The binder covers a surface of a Rhodococcus opacus serine protease made up of short strands, their adjoining loops, parts of nearby helices and the C-terminal tail of the sequence shown, which may be one domain of the enzyme.

Target sequence: MGLAVPINSTTRQIIAALVSAGRVRRAWLGIAGMQVPLPPKLQGRIGSKTGLQVAGVSPGSPAAEAGLRRGDIMVELDGKPIVTTTAVQRLMVEDAIDRQIEITVWRNGALVDVFARPRELAA

Starting antibody Fv: VH: EVQLVQSGAEVKKPGASVKVSCKASGYTFTDYNSHWVRQAPGQGLEWIGGIILRSGNTIYRRKFQGRVTMTADTSTSTVYMELSSLRSEDTAVYYCARLADGPFDYWGQGTLVTVSS VL: DVQVTQSPSSLSASVGDRVTITCRSSQSLLLIQGVLALSWYLHKPGKAPQLLIYEASFRASGVPDRFSGSGSGTDFTLTISSLQPEDFATYYCMQTLDPPLTFGQGTKVEIK

Here is the predicted structure of the unmutated complex.
């Protein structure tokens, strides 16, 4: 069961306590993101008016290793549409840890597939 | 036990190149990325760049672009940083560091590079 | 580029004093999943830097309890609750939200 509630620094602390107690395991990518509108032509292909723009990629993170870049607009992750940070959080659960996951981004006018292997998010 | 052991001090003239090595032990070398940070006399810490060991991909701070090359030899668990066209302001202690998920958790002992005419 | 600025540049303190150092970022350091991309380091001349705090508030292995970190978004604090003789050093914050990785200018903590 994924975490549907947006994760902020306060809930991060609570979740870290549950992880330390062995209650829940989560995966992470290491990005900052924001919801942005998609180009109109892409909206029909994706089935969404918005995507999640990568606003930052932490060096050394699974996202950095996968070749995600600041400015990419994420539209799909593991076959699921991505329009919000909550959608990413919902998918970054135990079964994603160390699994190769396909991410589709809009980059420089084209759809690009990258492959990430999320790591366990430790307390 | 994680260790990063760097090559010894170097004295260079302006315009030369220097290549500093950093040998890693105590962990799976390709599971982490390696980065380089320097400190010039009287200055703070300055990030130079890093290399993703699984792919060989590099990222450099713009001011070093064109003068720095980072490479790795996985058979010896060693990373290298080469800095060319040296100037007196490149005099610094150069550190290699292992990047965990966010922080630099282990650092080499540092290599003093002195550039003097 | 993400900039981080420390305050103060230096301070003098006695053993036993409470010391606070601040780090301010030019933009939020909050990653998805609540990870704060901010770490703190201790650096003594002739030694390698040492990780103290990661993700703004978690102590690295072997770091004494007197060191603590806090903050959110753009404002971060490192606190030493009771300064010890071995704590006289220069302290740096570093952001890992996005390259280039940037350090604060450092805070030198000196014996009074």
């Amino acid at each position: 069961m994924g975490l549907a509630v947006p994760i902020n620094s306060t809930t991060r602390q609570i979740i870290a306590a549950l992880v330390s107690a062995g209650r829940v395991r989560r995966a992470w990518l290491g990005i900052a993101g924001m919801q942005v509108p998609l180009p109109p032509k892409l909206q029909g292909r994706i089935g969404s008016k918005t995507g999640l723009q990568v606003a930052g990629v932490s060096p050394g993170s699974p996202a950095a290793e996968a070749g995600l870049r600041r400015g990419d607009i994420m539209v799909e992750l593991d076959g699921k549409p991505i329009v919000t940070t909550t959608a990413v959080q919902r998918l970054m659960v135990e079964d994603a840890i160390d699994r190769q996951i396909e991410i589709t981004v809009w980059r420089n006018g084209a759809l690009v597939d990258v492959f990430a292997r999320p790591r366990e998010l430790a307390a | 036990e994680v260790q990063l052991v760097q090559s010894g001090a170097e004295v260079k003239k302006p315009g030369a190149s220097v290549k500093v090595s950093c040998k890693a032990s105590g962990y799976t070398f390709t599971d982490y990325n390696s980065h380089w940070v320097r400190q010039a006399p009287g200055q703070g810490l300055e990030w130079i760049g890093g290399i993703i060991l699984r792919s060989g991909n590099t990222i450099y701070r713009r001011k070093f672009q064109g003068r720095v090359t980072m490479t790795a030899d996985t058979s010896t668990s060693t990373v290298y940083m080469e800095l060319s066209s040296l100037r007196s302001e490149d005099t610094a202690v150069y550190y290699c560091a292992r990047l965990a998920d966010g922080p630099f958790d282990y650092w080499g002992q540092g290599t003093l590079v002195t550039v003097s005419s | 580029d993400v900039q981080v600025t420390q305050s103060p540049s230096s301070l003098s303190a006695s053993v036993g004093d409470r010391v606070t150092i601040t780090c301010r970022s030019s933009q939020s350091l909050l990653l998805i999943q609540g990870v704060l991309a901010l770490s703190w380091y201790l650096h003594k001349p002739g030694k390698a830097p040492q990780l103290l705090i990661y993700e703004a508030s978690f102590r690295a292995s072997g770091v004494p309890d007197r060191f603590s970190g806090s903050g959110s978004g753009t404002d971060f604090t490192l606190t030493i609750s009771s300064l010890q003789p071995e704590d006289f050093a220069t302290y740096y914050c570093m952001q890992t939200l996005d390259p280039p990785l940037t350090f604060g200018q450092g805070t030198k903590v000196e014996i009074k």

Numbering is sequential along each chain. Binder residues are marked VH or VL, and unmarked residues belong to the target. All structures and outcomes are computed predictions, not measurements, and real binding may differ.

## VL Leu36Tyr

VL Leu36, in CDR-L1, only grazes Ser9. Following VL Leu36Tyr, the complex shows greatly impaired predicted binding, and the starting design remains the running best. The mutant cannot be placed reliably on the target, and so slight an original contact does not explain the loss.

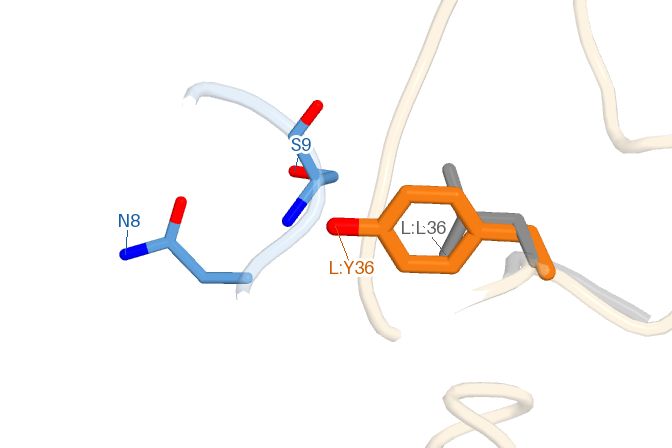
VL Leu36Tyr overlaid on the earlier pose, with the old side chain gray, the new one orange, and target Asn8 and Ser9 blue. These views use one predicted model apiece and draw its polar contacts as dashes; the description keeps to bonds found in a majority of the models.

## VL Glu55Lys

This mutation reverses a CDR-L2 charge that forms a salt bridge with Arg12. The resulting mutant is predicted to bind more tightly than the running best and is carried forward. The lysine hydrogen-bonds to the backbone of Ala122, and this hold on the tail apparently outweighs the lost salt bridge.

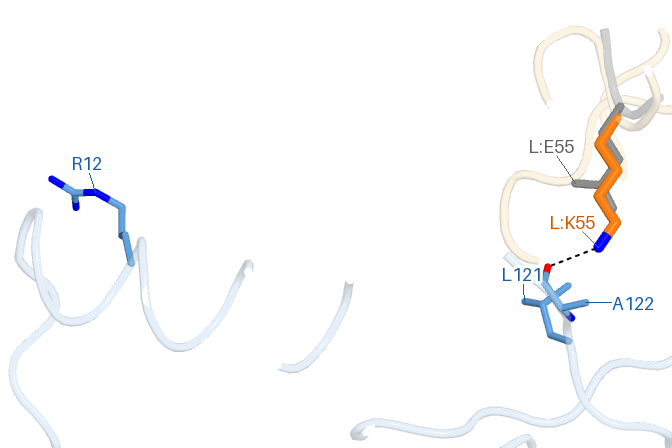
VL Glu55Lys with Arg12, Leu121 and Ala122.

## VL Asp98Tyr

In CDR-L3, VL Asp98 lies against Gly56 and Arg70, forming a salt bridge with the latter and a hydrogen bond to the Val57 backbone. The tyrosine mutant underperforms the running best in predicted binding. Only its Gly56 contact survives, and extra packing by VL Leu97 seems not to repay the lost polar bonds.

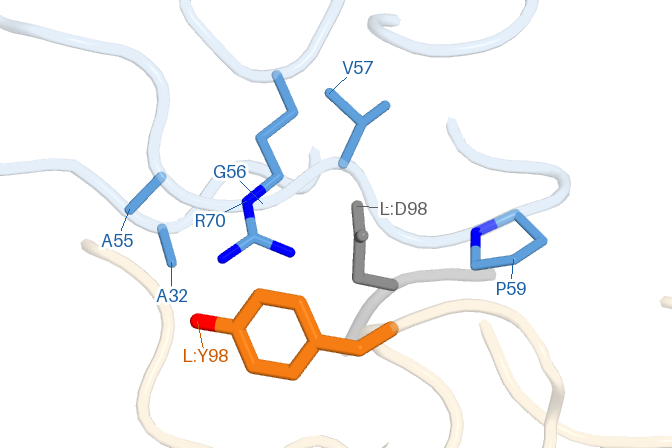
VL Asp98Tyr with Gly56, Val57 and Arg70.

## VL Gln33Leu

VL Gln33, in CDR-L1, hydrogen-bonds to the Ala27 backbone and rests against Trp28 and Met92. Upon mutation to leucine, the complex is expected to form far less readily. No dependable pose emerges, but leucine lacks the amide, which suggests that the hydrogen bond helps to locate this loop.

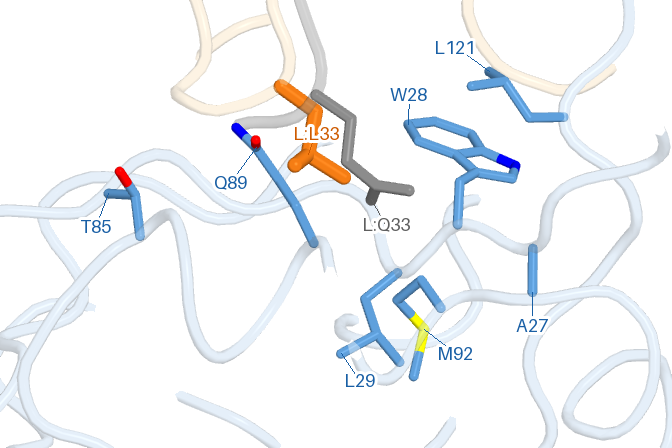
VL Gln33Leu overlaid on the earlier pose, with Ala27, Trp28 and Met92.

## VL Leu97Phe

VL Leu97, in CDR-L3, meets Val57 through a hydrogen bond between backbones. With phenylalanine in place, the target is predicted to be better engaged, and this mutant becomes the running best. The bond persists while the ring covers Ala32, Ala55 and Gly56, small strand residues that probably offer it a flat bed.

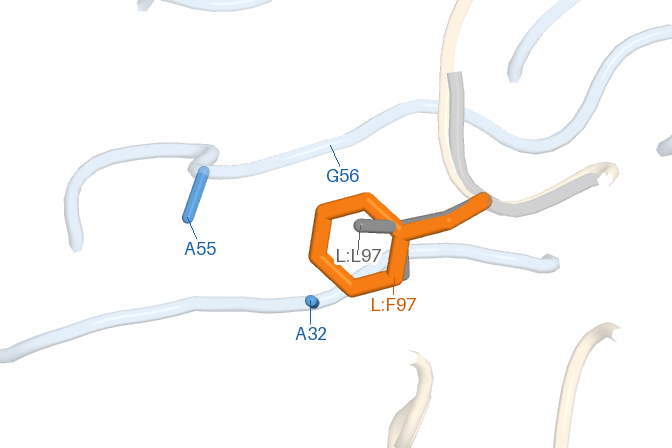
VL Leu97Phe with Ala32, Ala55 and Gly56.

## VL Phe97Ile

Isoleucine now replaces the ring lying over Ala32, Ala55 and Gly56. Against the running best, its computed binding is judged worse, so phenylalanine stays. The Val57 bond remains, but packing shrinks to Ala32. Like leucine, isoleucine appears unable to span the patch.

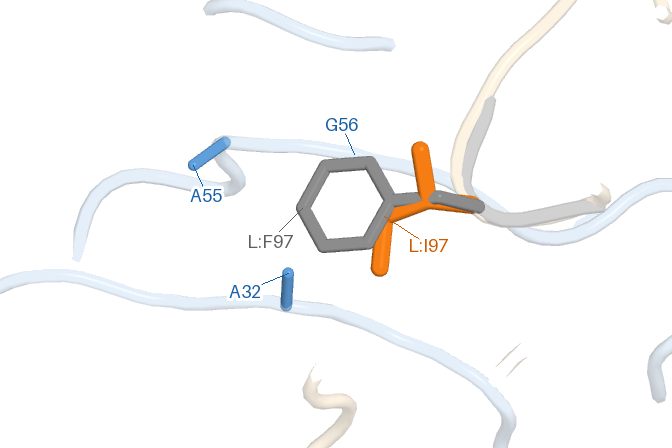
VL Phe97Ile with Ala32, Ala55 and Gly56.

## VL Leu31Ile

VL Leu31, in CDR-L1, nestles against Trp28, Ile31 and Ala32. Following VL Leu31Ile, the complex shows severely impaired predicted binding. Its geometry is uncertain, but since the two side chains match in size, branching closer to the backbone may spoil the fit.

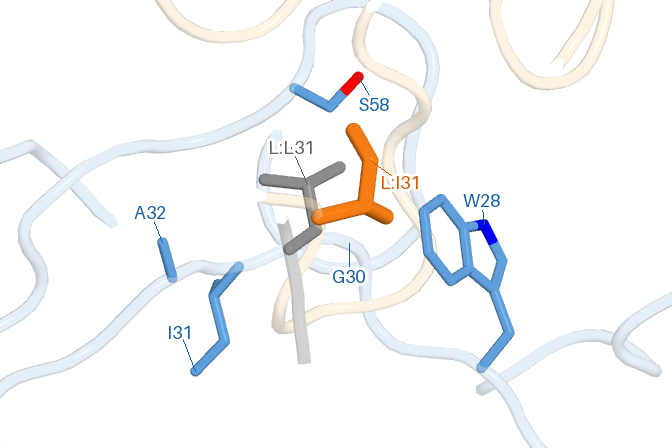
VL Leu31Ile overlaid on the earlier pose, with target Trp28, Ile31 and Ala32.

## VL Pro99Gly

Here glycine replaces a CDR-L3 proline that leans on Pro59. The mutant is modelled as about as tight a binder as the running best, which is retained. Glycine only brushes Val57, Pro59 and Arg70, but a backbone hydrogen bond gained between VL Phe97 and Ser58 may compensate.

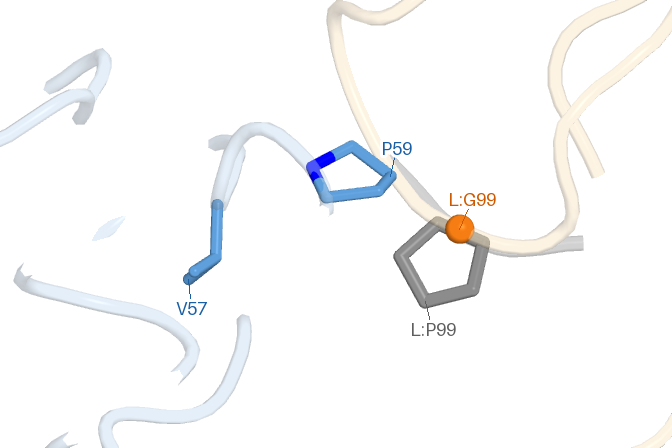
VL Pro99Gly with Val57 and Pro59.

## VL Val35Trp

VL Val35, in CDR-L1, touches Trp28. The tryptophan mutant's predicted binding falls far below that of the running best. The indole reaches both Trp28 and Leu121, while VL Phe97 loses Ala55, so the added bulk may disturb how the binder sits.

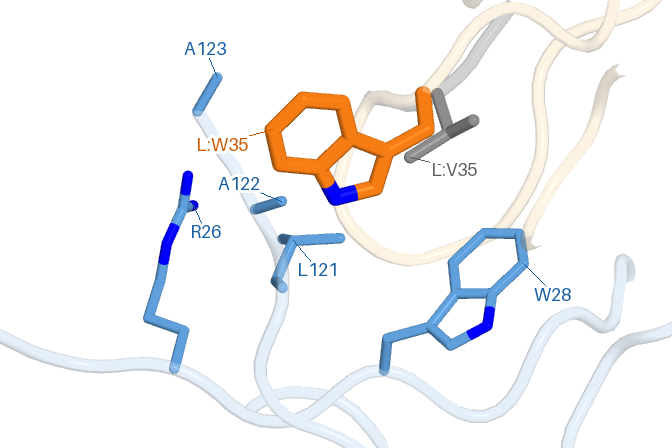
VL Val35Trp with Trp28 and Leu121.

## VL Phe58Asn

VL Phe58, in CDR-L2, rests on the terminal Ala123. Upon mutation to asparagine, the complex is expected to form about as readily, and the running best stands. Asparagine scarcely reaches Ala123, suggesting that the aromatic contact contributes little.

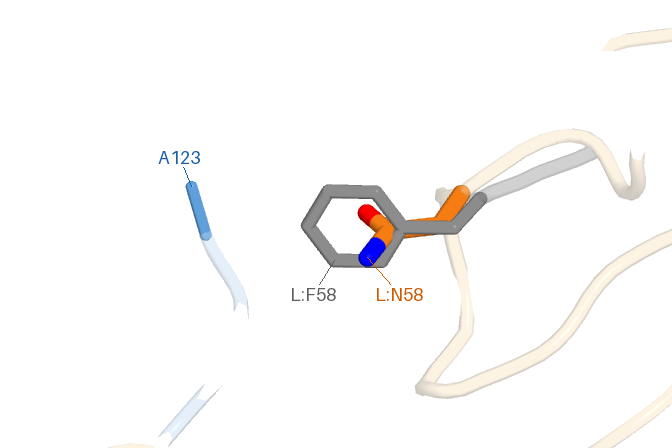
VL Phe58Asn with Ala123.

## VH Asp101Gln

VH Asp101, in CDR-H3, packs against and hydrogen-bonds to Trp28, and forms a salt bridge with Arg119. With glutamine in place, predicted engagement is about equal, and aspartate is kept. Glutamine loses both polar bonds but contacts Trp28, Leu121 and Ala122 and hydrogen-bonds to the Glu120 and Ala122 backbones. These bonds, with another from VL Tyr54 to Ala123, plausibly offset the loss.

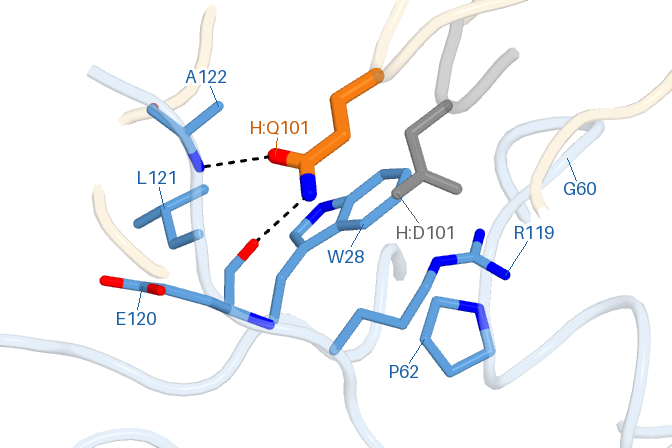
VH Asp101Gln with Trp28 and Arg119 to Ala122.

## VH Asp101Tyr

Tyrosine next replaces the same aspartate beside Trp28 and Arg119. Its computed binding is judged worse than that of the running best. It packs against both residues and hydrogen-bonds to Arg119, which seems insufficient to replace the salt bridge and the Trp28 hydrogen bond.

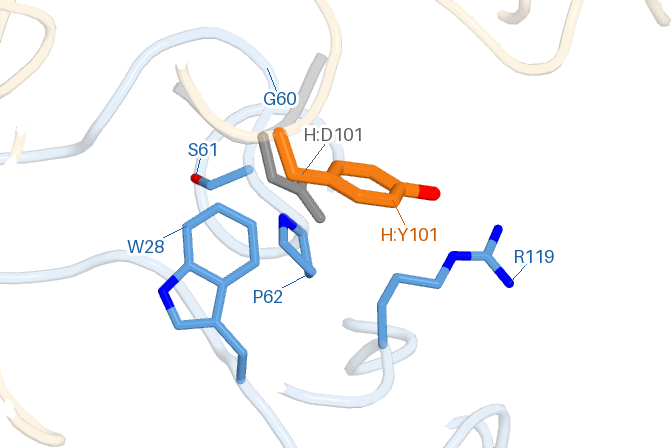
VH Asp101Tyr with Trp28 and Arg119.

## VL Pro99Asp

The proline against Pro59 is now exchanged for an acidic residue. Following VL Pro99Asp, predicted binding is essentially unchanged, and proline stays. Aspartate only skims Val57 and Pro59, while VL Phe97 again gains its backbone bond to Ser58. As with glycine, the proline ring appears dispensable.

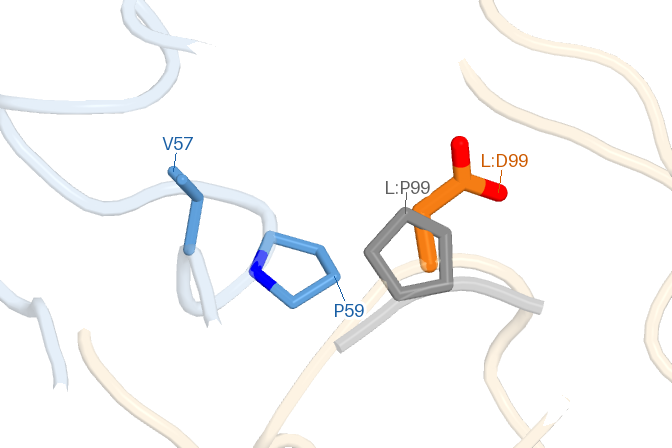
VL Pro99Asp with Val57 and Pro59.

## VL Gln33Leu alongside VL Phe97

This mutation is evaluated again in a background where VL Gln33 bonds to the Ala27 backbone and touches Met92 and Leu121. The mutant is predicted to be a far looser binder than the running best. It again lacks a reliable pose, consistent with a need for the amide in both backgrounds.

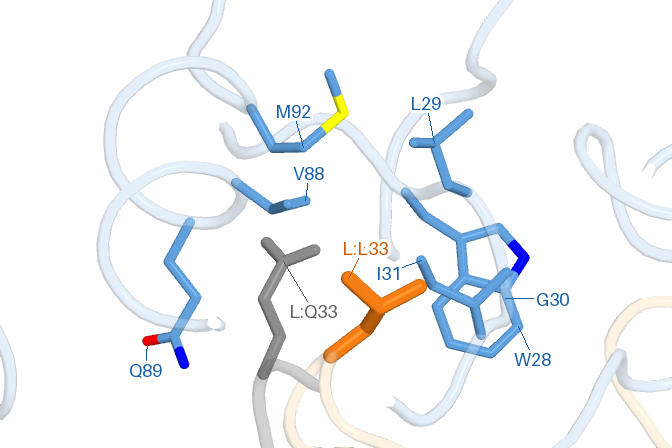
VL Gln33Leu overlaid on the earlier pose, with Trp28, Gln89 and Met92.

## VH Ile52Asn

VH Ile52, in CDR-H2, makes only glancing contact with Ala64. The asparagine mutant's predicted binding roughly parallels that of the running best, which is retained. Its contact with Glu65 is similarly faint, so this position is probably peripheral.

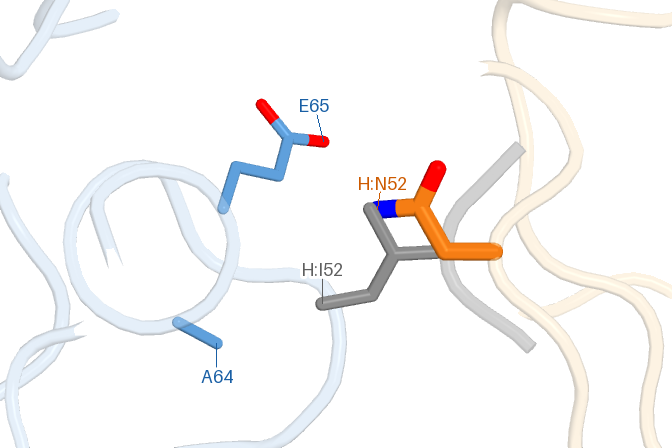
VH Ile52Asn with Ala64 and Glu65.

## VH Asp101Asn

Asparagine keeps the shape of the aspartate that binds Trp28 and Arg119 but removes its charge. Upon this mutation, the complex is expected to form less readily. Asparagine touches Trp28 without hydrogen-bonding to it, and holds Arg119 by a hydrogen bond alone. It may be too short to reach the backbone groups that compensate in the glutamine mutant.

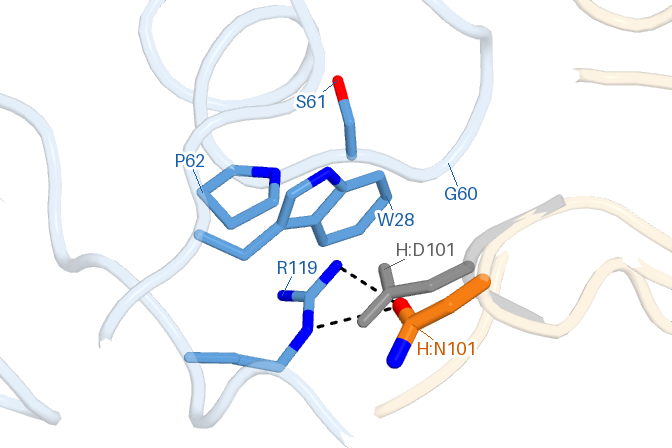
VH Asp101Asn with Trp28 and Arg119.

## VL Leu101Ile

VL Leu101, in CDR-L3, sits against Pro59. With isoleucine in place, the target is predicted to be better engaged, and the mutation is kept. The Pro59 contact persists. Elsewhere, framework VL Tyr54 gains packing and a hydrogen bond at Ala123, and VL Gln33 reaches Gln89, while VL Leu31 and VL Val35 leave Trp28. A small shift of the binder may be responsible, since the local contact does not explain the gain.

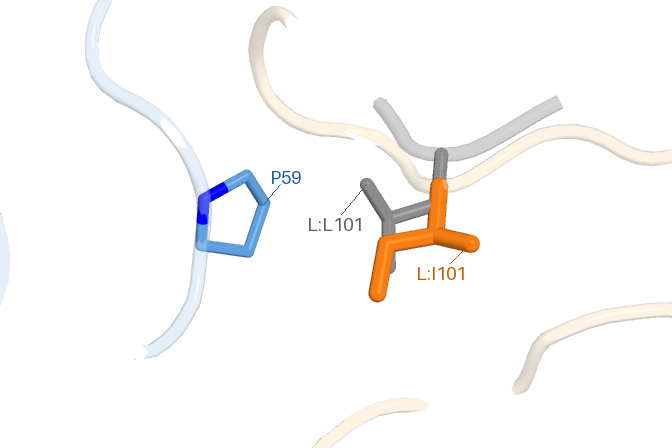
VL Leu101Ile with Pro59.

## What the predictions favor

The best design overall carries VL Glu55Lys/Leu97Phe/Leu101Ile. It has a confidently modelled interface and is predicted to bind far better than the start.

Final design: VH: EVQLVQSGAEVKKPGASVKVSCKASGYTFTDYNSHWVRQAPGQGLEWIGGIILRSGNTIYRRKFQGRVTMTADTSTSTVYMELSSLRSEDTAVYYCARLADGPFDYWGQGTLVTVSS VL: DVQVTQSPSSLSASVGDRVTITCRSSQSLLLIQGVLALSWYLHKPGKAPQLLIYKASFRASGVPDRFSGSGSGTDFTLTISSLQPEDFATYYCMQTFDPPITFGQGTKVEIK

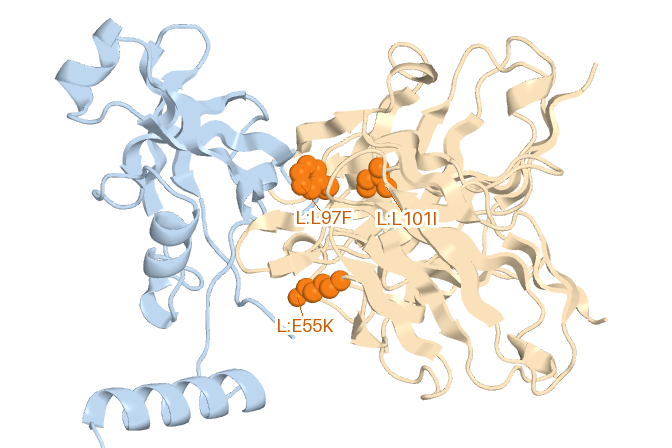
The final complex, with the target pale blue, the binder pale orange and side chains that differ from the start as orange spheres.

The predictions favor an interface carried mainly by CDR-L1 and CDR-L3, whose backbones pair with target Ile31, Val57 and Ser58. In CDR-L1 they prefer leucine at VL 31 against Ile31 and Ala32, glutamine at VL 33 to bond with Ala27, and a compact residue at VL 35. In CDR-L3 they prefer an aromatic ring at VL 97 over Ala32, Ala55 and Gly56, aspartate at VL 98 facing Arg70, and isoleucine at VL 101 on Pro59. Near the tail, they favor lysine at VL 55 and aspartate at VH 101, where glutamine serves about equally.

VL 58, VL 99 and VH 52 tolerate the replacements tried. The changes to avoid, according to the predictions, are large aromatics at VL 35 or VL 36, isoleucine at VL 31, leucine at VL 33, aliphatic residues at VL 97, and removal of either salt-bridging aspartate without compensating bonds to the target backbone.